Designing an antibody Fv against a Massilia DUF3703 domain-containing protein

Target sequence: MHPKLKRAYRAEMMAARRSYRKREDGSAMRHLEIAHVMAQQYVAPHVATHYWMLKIGLRRRSPLQVWGQLLRIVLGAIGSAVGTVPVGNTGGTNISMFRRLPVDPAIQRLLEK

Starting Fv: VH: QVQLVQSGAEVKKPGSSVKVSCKASGGSLSYSRVSWVRQAPGQGLEWMGWIIPTYDDTNYAQKFQGRVIITADESSNTAYMELNSLKSEDTAVYYCAKSDYFPGIRPDPGRIDGLQIWGQGTMVTVSS VL: DIVLTQTPLSLPVSLGDQASISCRSSQSLLHSNGNTYLHWYLQKPGQSPKLLIYKVSNRASGVPDRFSGSGSGTDFTLKISRVEAEDLGVYFCSQETPDLPITFGAGTKLELK

Structure prediction before any mutation:
């Protein structure tokens, strides 16, 4: 991650953690979705976004979210490691893990050096 | 509730530069888009550019490309607009204005759009 | 850039009158995400502009219900059902389509006869 992208990713992850501690799960998921789009090409940051989504699924007692996020941790790590990722995917269980989505122009510029 | 307070009026000579500050209080500029809009005396509103401080992402109106630099300092919660190579037609009130910014990853039907919070304006006079 | 044409440029009224202001864009403002980013601002003498209406028809916080917005595509209207003294000033329409330059109409001065 180049420094500008790393700062933005960290900002989103910190905002997600704050929202999670406040039990604002919708806000936490939104920040994680943004961070996920930023981190898809990098193994550790990508997996970290799914780990926090898993924590939300556990708190909500949602088997769909828990099982879905466990699978995404494994397959996401492999995809990031080999460079095969569905660009723009938000990482939630509400969409296919293979679905490509349009990237917001501000995030697109941030991903480009 | 967020307030934007701008730096004071300035008188400048042609060819010089001006840097206007816009400090937010009562809230953070994080996840905001800060726009700069100017208004010449007796005229309408003219957008100059914006910055998204969280991403350090800027966009400038074509008219000002190369002359305007918009920056933000998150530690001081302040945005800046610098306009170089001033001309007499740059005499105007310069406003900063804030809107909420979240990337368009999901629809948010409850989101308020538009320039919701405006600074008080900074008069910049350019005369020889 | 998207050009916004406001009519009329000056609108003399008596207090209690209904007022109607038109804004026409040079191209459709309907975004692919289904939103239309057409906004209305009021600038009272000696003050900064204030947001009145966002996304065609939504009133900003604290805006009285005598203000209403309507329209679609390229044609938009702001209506004031009963003009009050505090409504006098210049009204601007604005388009703020994502990632496009923001543009404003020339303004409509609402003034007493």
């Amino acid at each position: 991650m180049h420094p500008k992208l790393k700062r933005a990713y960290r900002a989103e992850m910190m905002a997600a953690r704050r929202s999670y501690r406040k039990r604002e799960d919708g806000s936490a998921m939104r920040h994680l979705e943004i961070a996920h789009v930023m981190a898809q090409q990098y193994v550790a940051p990508h997996v970290a976004t799914h780990y926090w989504m898993l924590k939300i699924g556990l708190r909500r007692r949602s088997p769909l979210q828990v099982w879905g996020q466990l699978l995404r941790i494994v397959l996401g790590a492999i995809g990031s490691a080999v460079g095969t990722v569905p660009v723009g995917n938000t990482g939630g269980t509400n969409i296919s893990m293979f679905r490509r989505l349009p990237v917001d122009p501000a995030i697109q510029r941030l991903l480009e050096k | 509730q967020v307030q934007l307070v701008q730096s004071g009026a300035e008188v400048k000579k042609p060819g010089s530069s001006v840097k206007v500050s816009c400090k937010a209080s009562g809230g953070s500029l994080s996840y905001s888009r800060v726009s700069w809009v100017r208004q010449a005396p007796g005229q309408g509103l003219e957008w100059m550019g914006w910055i998204i401080p969280t991403y350090d992402d800027t966009n400038y109106a074509q008219k000002f490309q190369g002359r305007v630099i918009i920056t933000a300092d998150e530690s001081s919660n302040t945005a800046y607009m610098e306009l170089n190579s001033l001309k007499s037609e740059d005499t105007a009130v310069y406003y900063c204005a804030k809107s909420d910014y979240f990337p368009g990853i999901r629809p948010d039907p409850g989101r308020i759009d538009g320039l919701q919070i405006w600074g008080q304006g900074t008069m910049v006079t350019v005369s020889s | 850039d998207i050009v916004l044409t406001q009519t009329p440029l000056s609108l003399p009224v008596s207090l209690g009158d209904q007022a109607s202001i038109s804004c026409r864009s040079s191209q459709s403002l309907l975004h692919s995400n289904g939103n239309t980013y057409l906004h209305w601002y009021l600038q009272k003498p000696g003050q900064s502009p204030k947001l009145l209406i966002y996304k065609v028809s939504n009133r900003a916080s604290g805006v009285p219900d005598r203000f209403s917005g309507s329209g679609s595509g390229t044609d938009f209207t702001l209506k004031i059902s009963r003009v009050e003294a505090e409504d006098l000033g210049v009204y601007f329409c604005s388009q703020e389509t994502p990632d496009l330059p923001i543009t404003f109409g020339a303004g409509t001065k609402l003034e007493l006869k």

The site combines target helices, including E12, E33, I34 and R109, with loop residues such as T90 and D104. Binder residues are marked HC (heavy chain) or LC (light chain) and numbered sequentially along each chain, not by an antibody scheme. All structures and binding outcomes here are computed, not measured. Each candidate is built on the current lead and compared with it, beginning with the starting Fv.

1. Problem: HC D57, in CDR-H2, rests on target A106 and forms a salt bridge with R109. What does HC D57Q do? Solution: It is predicted to weaken binding and is dropped. Glutamine hydrogen-bonds to R109 and the A106 backbone, but a neutral amide probably cannot replace the charge pairing. The bridge from HC R106 to target E33 also disappears.

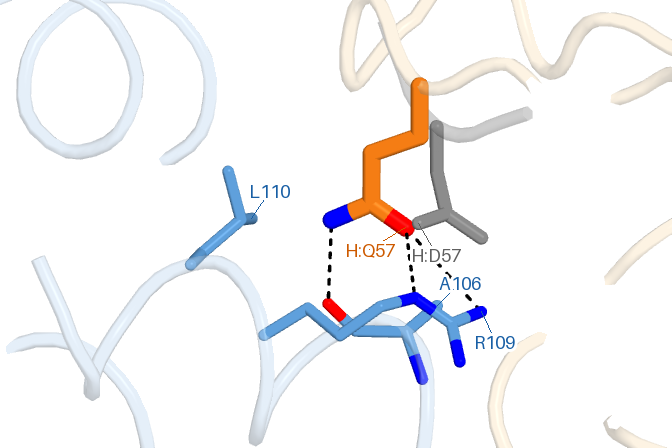
HC D57Q beside target A106, R109 and L110, with the old side chain gray, the new one orange and target residues blue. Only one of the repeated predictions is pictured each time, with dashes for its possible hydrogen bonds; the discussion ignores those that don't recur across predictions.

2. Problem: HC D56 contacts target K4, HC P103 sits against I34, D104 and I107, and HC D108 pairs with R30. How does HC D56W/P103R/D108E fare? Solution: It comes out far behind in the prediction and is discarded. No reliable binding pose emerges. Larger side chains may crowd the interface, but no single mutation can be blamed.

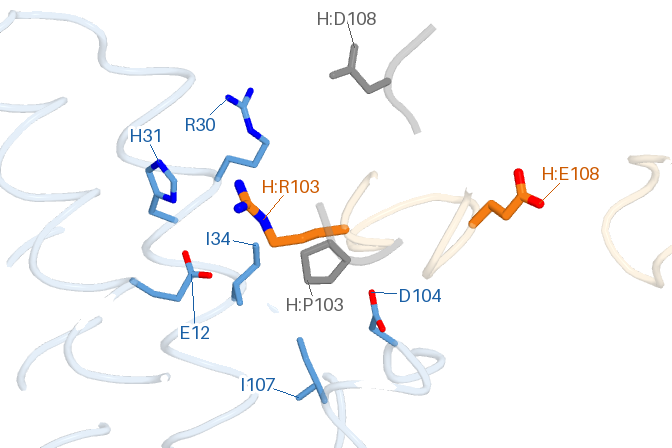
HC P103R/D108E with target R30, I34, D104 and I107.

3. Problem: HC Y31, in CDR-H1, lies against target E12, A15 and H31, and hydrogen-bonds to E12 and the A11 backbone. What follows from HC Y31Q? Solution: Predicted binding is about the same, so tyrosine stays. Glutamine only grazes target E12 and H31. Gains elsewhere, including a backbone hydrogen bond from HC P103 to target R30, may offset the loss.

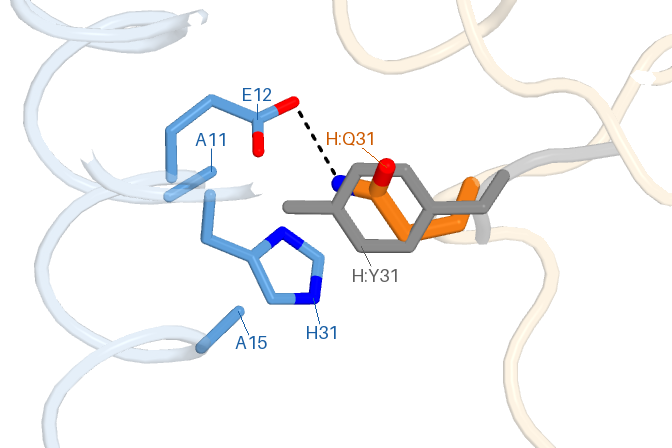
HC Y31Q with target A11, E12, A15 and H31.

4. Problem: HC D57 still pairs with target R109. How does HC D57S compare? Solution: Serine underperforms in silico, leaving the pose uncertain, and is not kept. Like glutamine it is uncharged, which suggests that the salt bridge helps hold this arrangement.

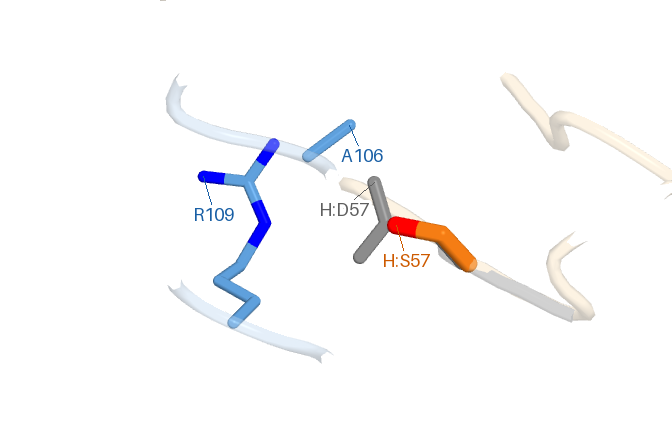
HC D57S with target A106 and R109.

5. Problem: HC P107, in CDR-H3, has no consistent contact with the target. What happens with HC P107F? Solution: The mutation is computed to be favorable, and this candidate becomes the current lead. The ring lies against target R99 and L101, while HC R106 gains contact with T90 and L101. Added packing may help, as may freeing the backbone from proline's constraint.

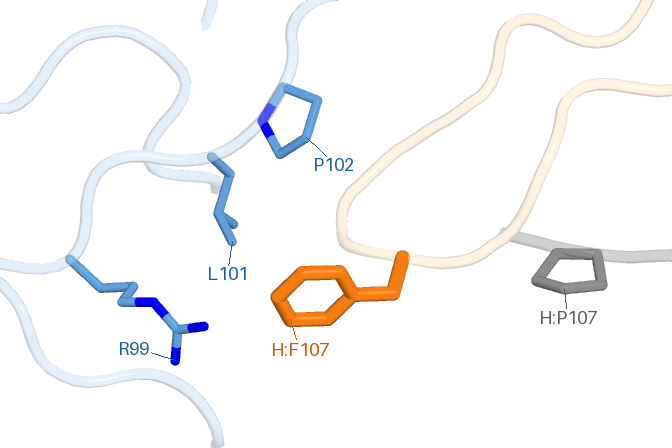
HC P107F with target R99, L101 and P102, the old binder overlaid on the new pose.

6. Problem: HC F107 now touches target R99 and L101. What is the effect of HC F107W? Solution: Tryptophan comes out behind in the prediction, so phenylalanine remains. The larger ring meets target P102 instead, and HC R106 loses contact with T90. The extra bulk seems to disturb the loop's fit.

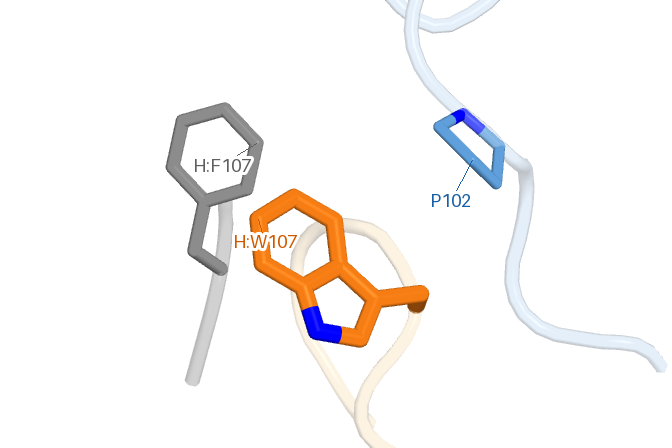
HC F107W with target P102, the old binder overlaid on the new pose.

7. Problem: HC L29, in CDR-H1, makes no lasting target contact. Does HC L29F change anything? Solution: It is computed to be neutral and is set aside. Phenylalanine does not engage the target either, which probably explains the tie.

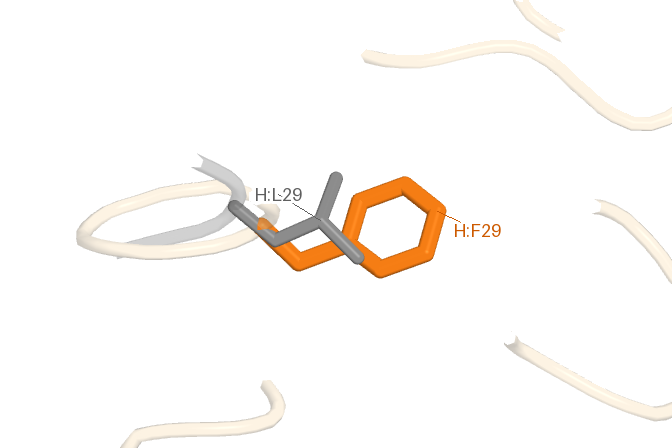
HC L29F, with no target residue near enough to draw.

8. Problem: LC D99, in CDR-L3, touches target P105 and forms a salt bridge with R109. What does LC D99V do? Solution: The candidate performs about equally in silico, and the current lead stands. Valine gives up these contacts, so this peripheral bridge appears dispensable, perhaps because HC D57 also pairs with R109.

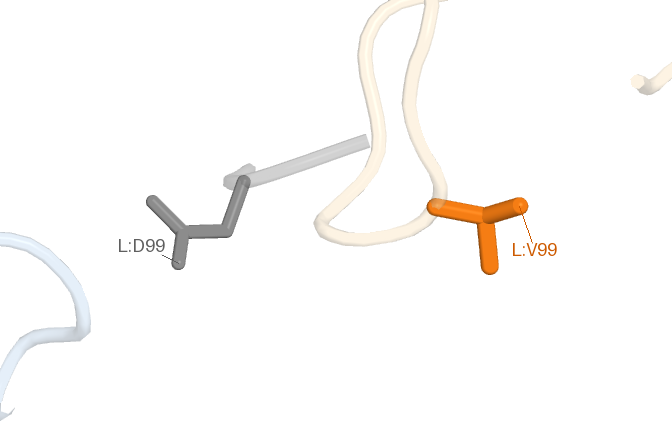
LC D99V, with the old binder overlaid on the new pose and no target residue near enough to draw.

9. Problem: HC Y31 hydrogen-bonds to target E12 and leans on E12 and H31, while HC L29 and LC T97 have no stable target contacts. How does HC L29F/Y31F with LC T97G fare? Solution: The combination outperforms the current lead in silico and replaces it. HC F31 lacks the hydroxyl but covers target A11, E12, A15 and H31, a patch whose alanines plausibly suit a nonpolar ring. HC F29 and LC G97 stay off the target, and LC D99 loses its contacts. HC L29F was neutral alone, but credit cannot be assigned within the set.

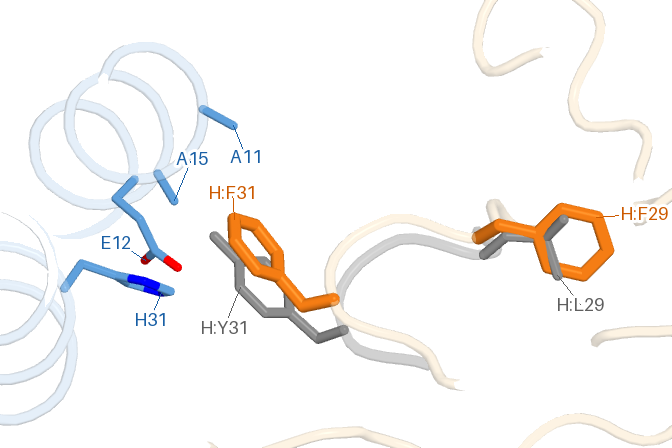
HC L29F/Y31F with target A11, E12, A15 and H31.

10. Problem: HC I112, in CDR-H3, does not regularly touch the target. What comes of HC I112V? Solution: It finishes level in the prediction and is not adopted. Valine also stays clear of the target, and trimming a methyl group brings only small contact changes elsewhere.

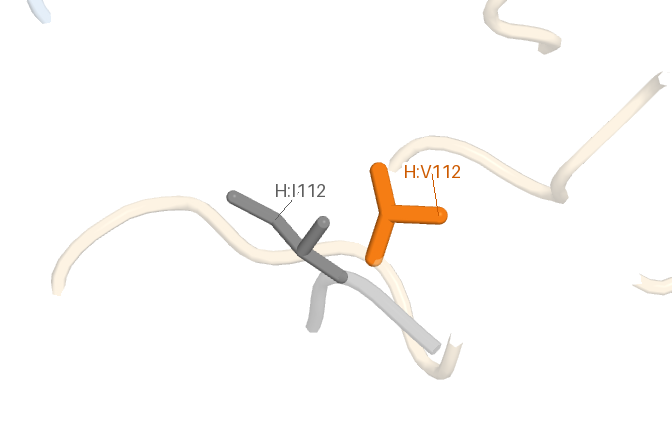
HC I112V, with no target residue near enough to draw.

11. Problem: HC F107 rests against target R99 and L101. What does HC F107G do? Solution: Predicted binding hardly changes, and phenylalanine is retained. Glycine loses the ring's contacts, while HC R106 gains packing against target E33. The earlier gain may therefore owe more to removing proline than to adding a ring, although the surrounding sequence has since changed.

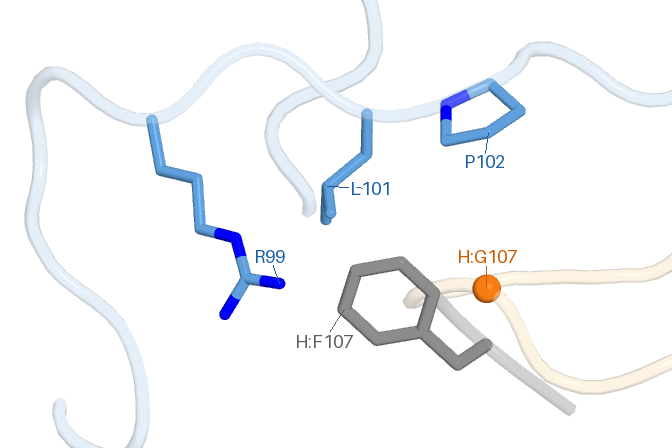
HC F107G with target R99, L101 and P102.

12. Problem: HC D57 pairs with target R109, HC P103 lies against I34, D104 and I107, and HC R106 bridges to E33 while touching T90 and L101. How does HC D57W/P103R/R106S compare? Solution: It ties in silico and is not carried forward. The pose shifts. HC W57 spreads over target K4, L5, A8, A106, I107 and L110, HC R103 contacts D104 and P105, and HC S106 just brushes T90. This hydrophobic packing, with a new bridge from HC R33 to target D104, may compensate for the lost charge pairs.

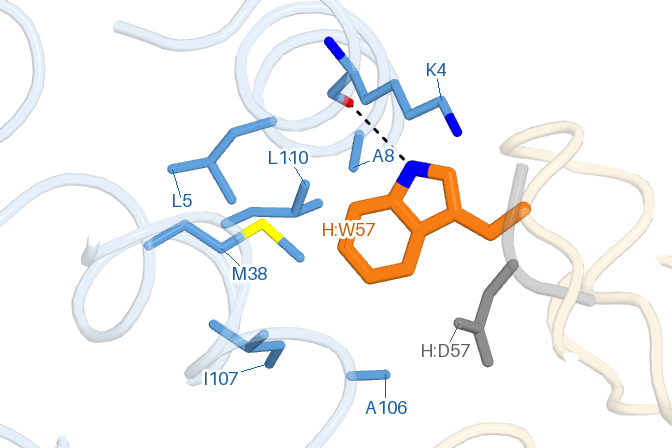
HC D57W with target K4, L5, A8, A106, I107 and L110.

13. Problem: HC F31 covers target A11, E12, A15 and H31. What happens with HC F31H? Solution: The mutation is computed to be unfavorable and is dropped. Histidine hydrogen-bonds to target E12 but loses the alanines. Since tyrosine and glutamine performed alike earlier, neither a ring nor that hydrogen bond seems decisive, and phenylalanine's nonpolar character may be what suits this patch.

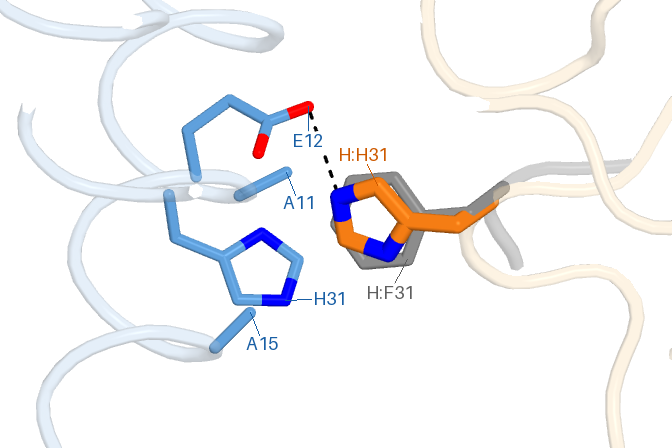
HC F31H with target A11, E12, A15 and H31.

14. Problem: HC Y55, in CDR-H2, nestles among target A8, M38, A106 and L110 and hydrogen-bonds to E12. What is the effect of HC Y55V? Solution: It is predicted to weaken binding sharply, so tyrosine stays. The model settles on no dependable pose. Valine is probably too short to fill this hydrophobic space, and it has no hydroxyl for E12.

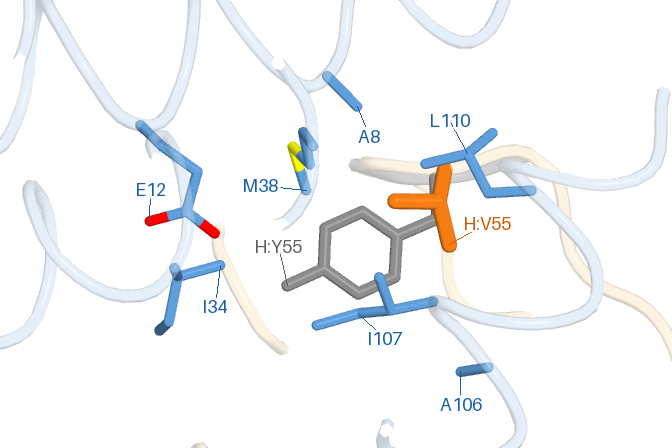
HC Y55V with target A8, E12, M38, A106 and L110, the variant overlaid on the earlier design's pose.

15. Problem: HC I52, in CDR-H2, only skims target A106. What does HC I52L do? Solution: It comes out ahead in the prediction and becomes the current lead. Leucine touches A106 just as lightly, so its own contact does not explain the gain. HC D56 trades its backbone hydrogen bond to target K4 for one to K113, plus a salt bridge. HC D57 gains contact with A106, while HC Y55 loses A8 and A106. The altered branching may reseat the loop.

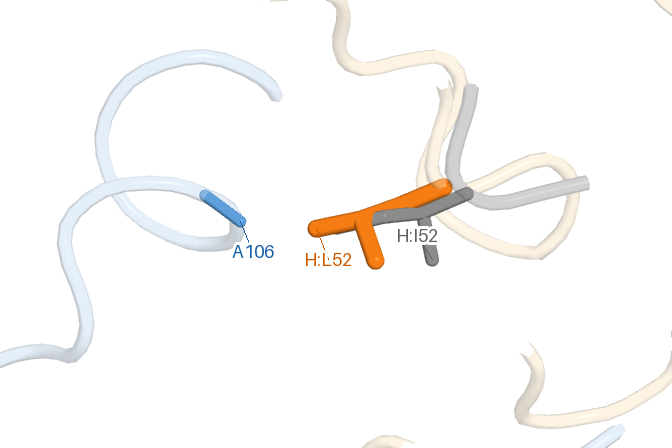
HC I52L with target A106.

16. Problem: HC G104, in CDR-H3, hydrogen-bonds through its backbone to target D104. How does HC G104S fare? Solution: The two are about even in the prediction, and glycine is kept. Serine preserves that bond and adds a side-chain one to D104, which may merely replace bonding to water.

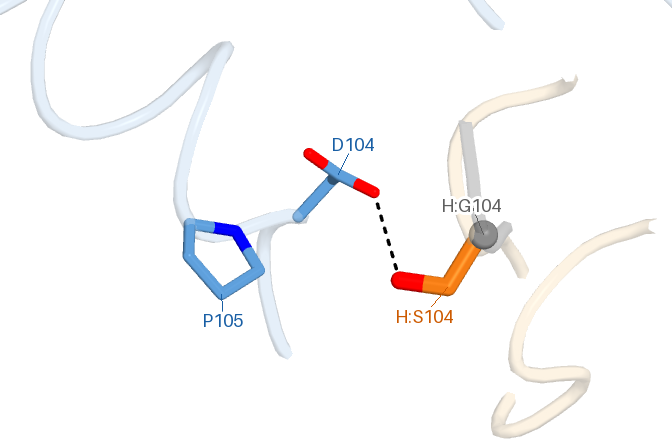
HC G104S with target D104 and P105.

17. Problem: HC D100, in CDR-H3, has no persistent target contact. What follows from HC D100K? Solution: The charge reversal is computed to be neutral and is not taken up. Lysine finds no partner on the target either, so charge here appears to matter little.

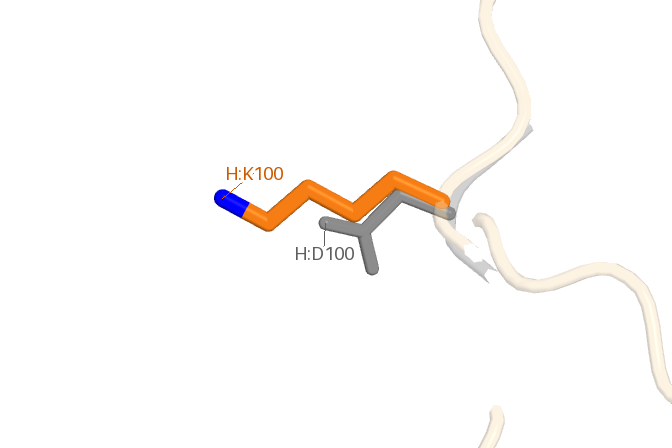
HC D100K, with no target residue near enough to draw.

The best design carries HC L29F/Y31F/I52L/P107F and LC T97G, and it comes out far ahead of the starting Fv in the prediction, with a confidently modelled interface.

Final Fv: VH: QVQLVQSGAEVKKPGSSVKVSCKASGGSFSFSRVSWVRQAPGQGLEWMGWILPTYDDTNYAQKFQGRVIITADESSNTAYMELNSLKSEDTAVYYCAKSDYFPGIRFDPGRIDGLQIWGQGTMVTVSS VL: DIVLTQTPLSLPVSLGDQASISCRSSQSLLHSNGNTYLHWYLQKPGQSPKLLIYKVSNRASGVPDRFSGSGSGTDFTLKISRVEAEDLGVYFCSQEGPDLPITFGAGTKLELK

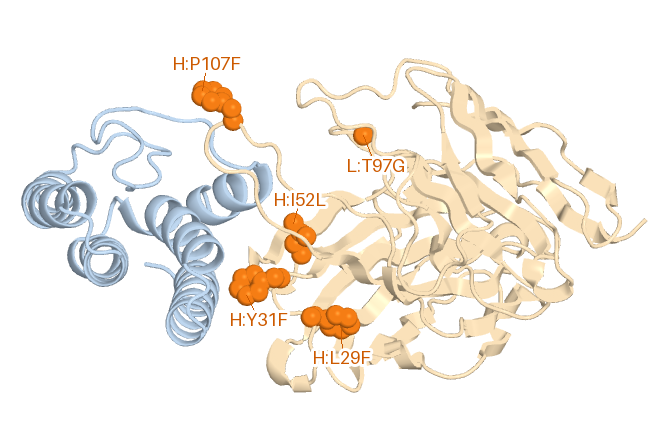
The final complex, with the target pale blue, the binder pale orange and side chains that differ from the start shown as orange spheres.

For this target, the predictions favor an interface carried by the heavy chain. In CDR-H2, they favor tyrosine at HC 55, against target M38, I107 and L110 with a hydrogen bond to E12, and leucine at HC 52. Acidic side chains at HC 56 and 57 meet target K4, K113 and R109. In CDR-H1, phenylalanine at HC 31 suits the patch around target A11 and A15.

In CDR-H3, the favored design places HC P103 against target I34 and I107, directs hydrogen bonds from HC Y101 and G104 to target D104, and sets HC I105 and R106 at target E33 and T90, though most of these were not varied alone. HC 107 accepts phenylalanine or glycine. The predictions disfavor proline or tryptophan there, histidine at HC 31, a neutral polar substitute at HC 57, and especially a small side chain such as valine at HC 55.